Edits to a minibinder against a bacterial DAHP synthase ferredoxin-like domain-containing protein

Target sequence: MLIVMKKGAGEEQLRQVKQYLVDHDFDFHQSTGANRTIIGVIGDTETVNCDELEAQDGVHVIFKIPEEK

Starting binder: SSSAYDYVFLVRLDEDDENNILTMDVYLYDRRRGRSPRLIARYVADVDTGEIISPEPKSYPARGRRIAVELFEKLQ

All structures and changes in binding described here were computed, not measured.

1. The first variant combined E15Q and I52V. Binder E15 had formed salt bridges with target K7 and R36, and binder I52 had packed on target F63. Predicted affinity fell, and the variant could not be placed reliably on the target. Removing a charge beside basic residues or shortening a hydrophobic side chain could each have been responsible.

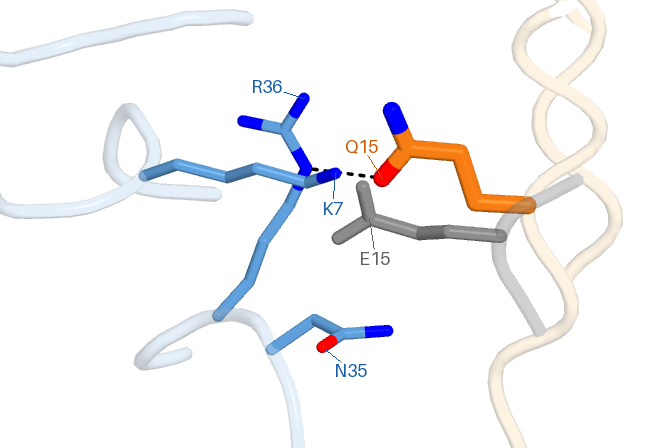
E15Q near target K7, N35 and R36, with the old side chain in gray, the new one in orange and target residues in blue. Dashes in these pictures mark polar contacts in a single prediction; only those that persist from model to model count as bonds in the text.

2. R42F replaced a binder strand residue that had no consistent contact with the target. Predicted binding was reduced, and the model gave no trustworthy arrangement of the complex. The contacts did not explain this result, and the starting design remained the running best.

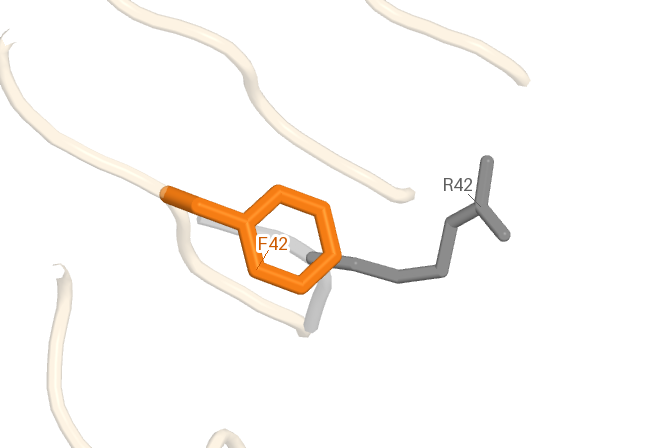
R42F, overlaid on the earlier design's pose, with no target residue near enough to draw.

3. L13T and D48N changed binder residues that only grazed target R36 and H60, respectively. The pair was computed to be unfavorable, and the binding mode was again uncertain. Threonine offers less hydrophobic surface than leucine, but its effect could not be separated from that of D48N.

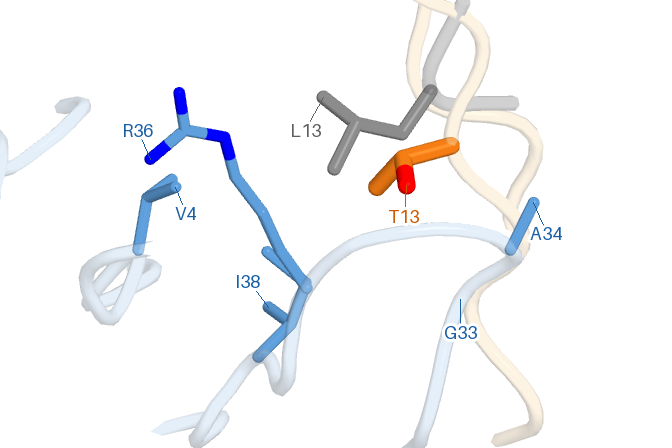
L13T with target V4, G33, A34, R36 and I38.

4. Y43M replaced a binder strand tyrosine that packed on target F63 and hydrogen-bonded to the backbone of target K64. Predicted affinity rose, and the variant became the running best. The binder shifted, with M43 packing on target I65. Binder N19 reached target K7 and R36, while the salt bridge from binder D17 to target K7 was lost. A flexible, nonpolar side chain may have suited this hydrophobic stretch better than a rigid ring.

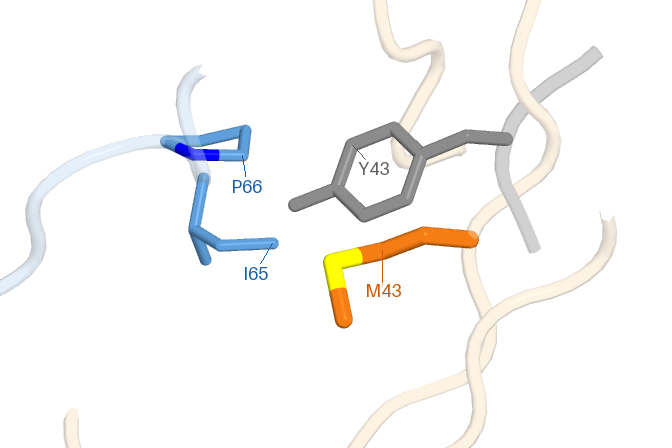
Y43M near target I65 and P66, with the old binder overlaid on the new pose.

5. P55A and K58G were made together. Binder P55 had no stable target contact, and binder K58 lay just within reach of target E68. Predicted binding was improved, and both edits were carried forward. In a shifted pose, A55 packed on target P66, and G58 made backbone-to-backbone hydrogen bonds with target P66 and E68. Binder F9, L13 and M24 gained packing on target L2, I38 and V4, respectively, while binder E15 left target R36. The edits may jointly have let this segment lie closer to the target's C-terminal tail.

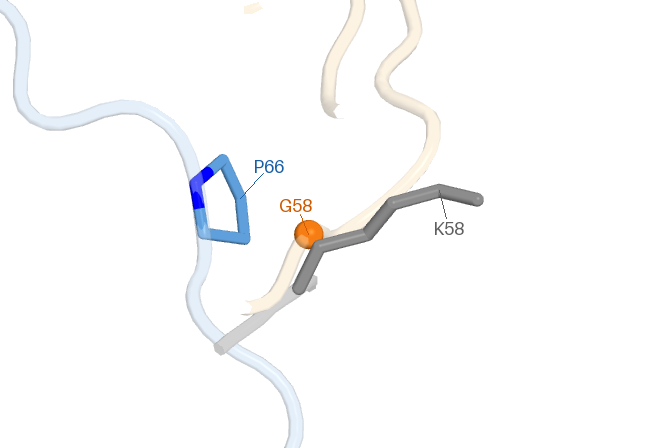
K58G beside target P66, with the old binder overlaid on the new pose.

6. A62K altered a binder loop residue whose backbone hydrogen-bonded to that of target D44. Predicted affinity increased, making this the running best. K62 packed on target D44 and formed salt bridges with target D44 and E67, so charge complementarity was the likely reason. Nearby, binder Y60 exchanged a hydrogen bond to the backbone of target I65 for bonds to the backbones of target M1 and V41.

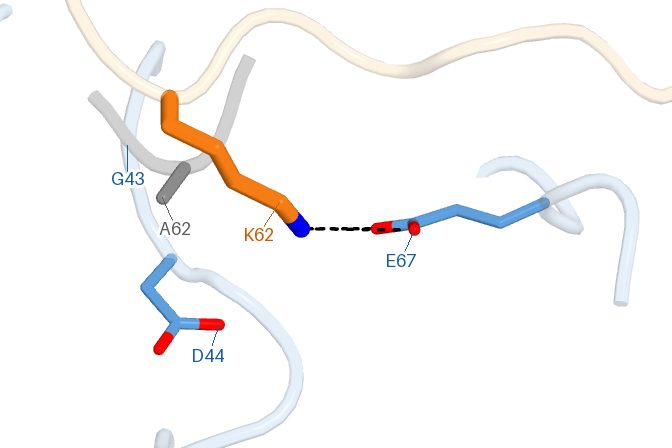
A62K with target G43, D44 and E67.

7. A55G removed the binder methyl group that packed on target P66. Predicted affinity was lower than for the running best. G55 hardly reached that proline, and the backbone hydrogen bond between binder P61 and target G43 was lost. Reduced packing and a more flexible strand probably both contributed.

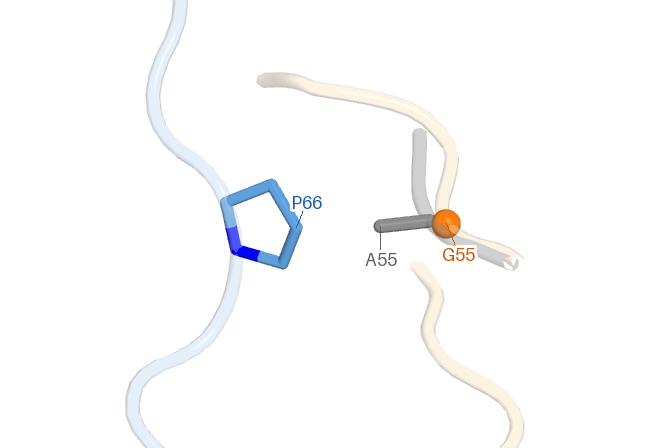
A55G beside target P66.

8. A45N put a polar side chain in place of a binder alanine that packed on target F63. Predicted binding was reduced. N45 hydrogen-bonded to target H60, but the pose moved, separating binder F9 from target L2 and G40, and binder Y7 from target I42. The new bond apparently did not make up for the lost hydrophobic packing.

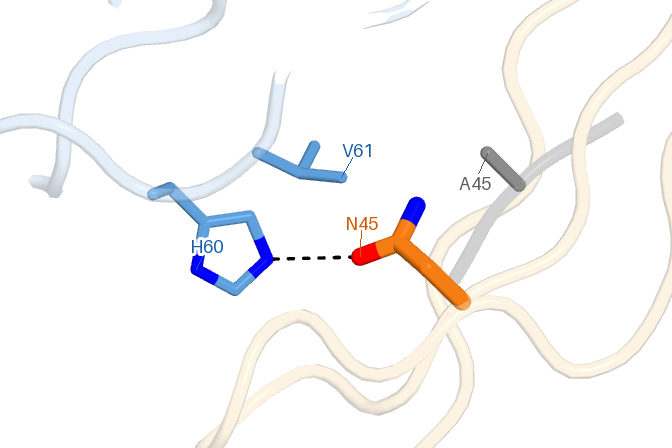
A45N near target H60 and V61, with the old binder overlaid on the new pose.

9. V47I lengthened a binder loop residue whose backbone hydrogen-bonded to target H60. Predicted affinity fell sharply. I47 kept no consistent target contact, and the binder moved, giving up the same F9 and Y7 packing as in variant 8. The loop may have had little room for extra bulk, although the contacts did not show why so small an edit mattered so much.

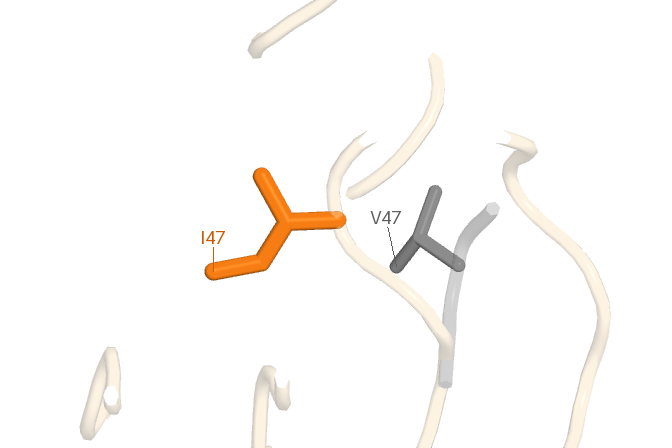
V47I, with the old binder overlaid on the new pose and no target residue near enough to draw.

10. K62Y and L71W introduced aromatic rings. Binder K62 had formed salt bridges with target D44 and E67, and binder L71 had packed on target S31 and I38. The combination was computed to be strongly unfavorable. Y62 packed on target E67 without the salt bridges, while W71 kept the leucine's partners and added target G33. The pose shifted, and binder F9 again left target L2 and G40. Lost charge pairing, added bulk or both could have been the cause.

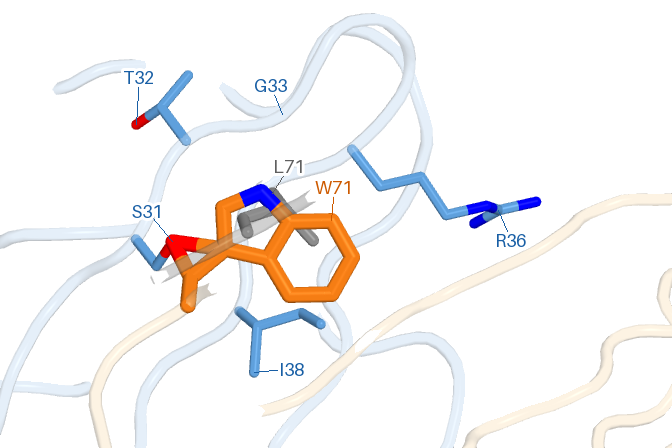
L71W with target S31, T32, G33, R36 and I38.

11. This variant paired F9M with G58T. Binder F9 had packed on target L2, G40, V41 and I42, and the backbone of binder G58 had bonded to that of target E68. Predicted affinity decreased. M9 held only target L2 and G40, whereas T58 kept the bond to target E68 and added one to target P66. The narrower coverage by methionine was a plausible cause, though neither edit was tested alone.

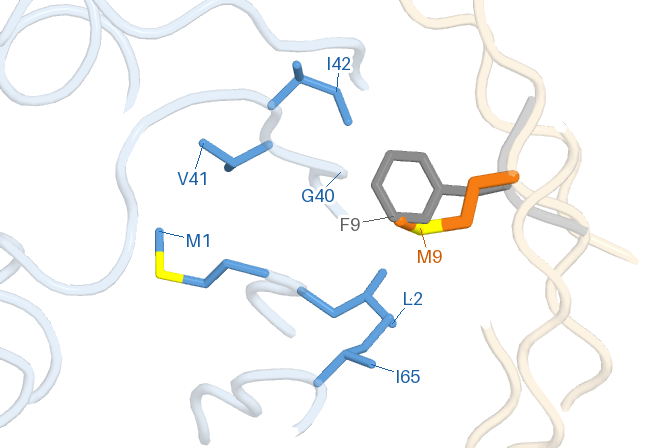
F9M with target M1, L2, G40, V41, I42 and I65.

12. P61H replaced a binder loop proline that packed on target I42 and shared a backbone hydrogen bond with target G43. Predicted affinity was lower. H61 made no lasting target contact, and binder Y7 and L28 also lost their packing on target I42. The rigid proline probably helped shape the loop around that residue.

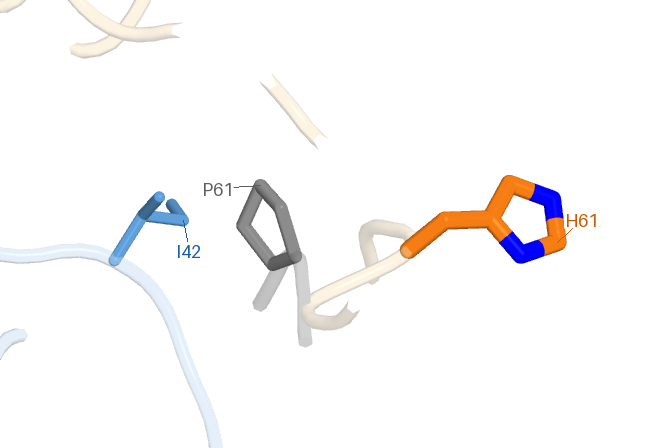
P61H beside target I42.

13. M43W enlarged the binder side chain that now packed on target F63 and I65. The edit was computed to be unfavorable. W43 kept both partners and added target P66, but the binder shifted, losing the F9 packing on target L2 and G40. Since methionine had also ranked above tyrosine, a large ring here may have hindered seating of the wider interface.

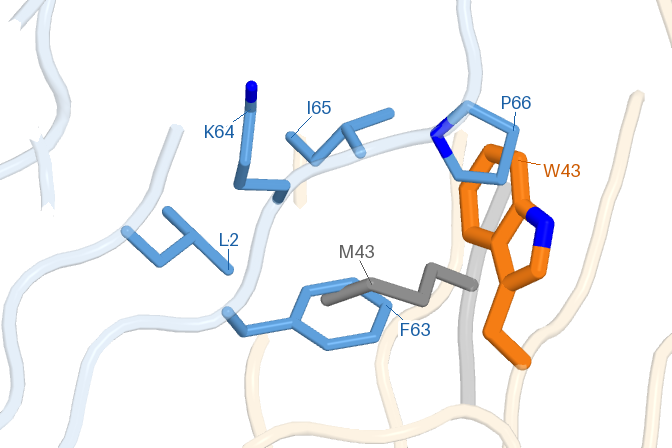
M43W with target L2, F63, K64, I65 and P66.

14. A41G was combined with G58K, which restored the original lysine. Binder A41 had only brushed target I65, and binder G58 had a backbone bond to target E68. Predicted binding was greatly reduced, and no dependable pose emerged. Lysine may have hindered the approach to the target's tail, or glycine may have loosened the binder strand.

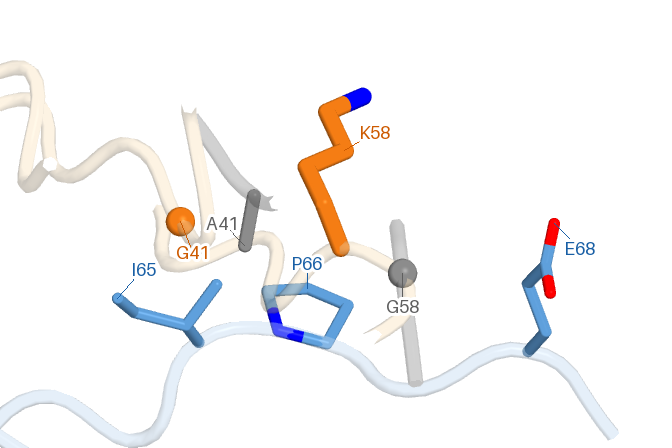
G58K and A41G near target I65, P66 and E68, overlaid on the earlier design's pose.

15. F9W and L71N changed the binder residues that covered target L2 and G40 to I42, and target S31 and I38, respectively. Predicted affinity decreased markedly. In a shifted pose, W9 packed on target L2 and I65 but left the G40 to I42 stretch. N71 hydrogen-bonded to target S31 but no longer packed on target I38. Disrupted hydrophobic packing at either site could have accounted for the loss.

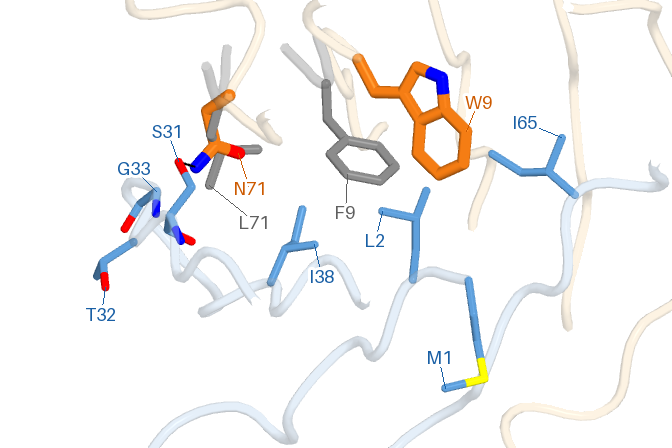
F9W and L71N with target M1, L2, S31, T32, G33, I38 and I65.

16. Y27K and D48L were introduced together. Binder Y27 had no regular target contact, and binder D48 only skimmed target H60. Predicted affinity was higher, and both edits were kept. K27 also made no steady contact, L48 lightly touched target R36 and H60, and binder E73 stopped packing on target N35. These contacts did not explain the gain. The added net positive charge may have suited the acidic target.

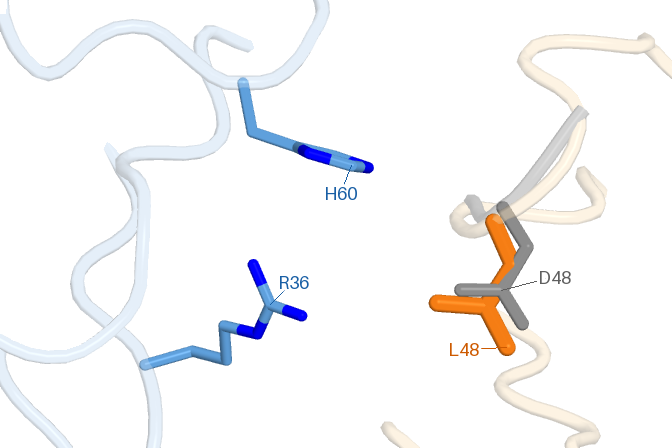
D48L with target R36 and H60.

Variant 16 was the best design overall, carrying Y27K, Y43M, D48L, P55A, K58G and A62K. Its interface was modelled with confidence, and its predicted binding was greatly improved over the start.

Final binder: SSSAYDYVFLVRLDEDDENNILTMDVKLYDRRRGRSPRLIARMVADVLTGEIISAEPGSYPKRGRRIAVELFEKLQ

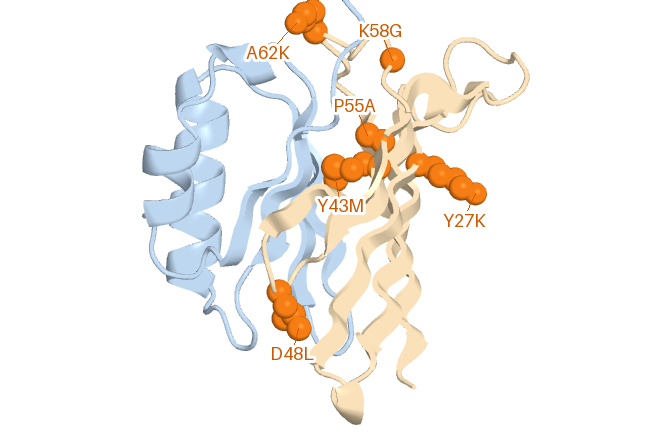
The final complex, with the target in pale blue, the binder in pale orange and side chains that differ from the start as orange spheres.

The predictions favored a closely fitted hydrophobic core: binder F9 against target L2 and G40 to I42, with flexible M43 and small A45 against target F63, and M43 also on target I65. Binder L13 and L71 covered target I38, and binder I67 to E73 ran along target D27 to N35 with backbone hydrogen bonds, though these features were not tested in isolation.

In and around the binder's loops, the predictions favored valine at 47 by target H60, alanine at 55 on target P66, proline at 61 on target I42, and lysine at 62 between target D44 and E67. Glycine at 58 by target E68 and glutamate at 15 by target K7 had support only from combined edits. The predictions disfavored large rings at binder position 43, asparagine at 45, extra bulk at 47, and aromatic replacement of R42 or P61. New local contacts were generally not enough when the binder shifted away from its packing on target L2, G40 and I42.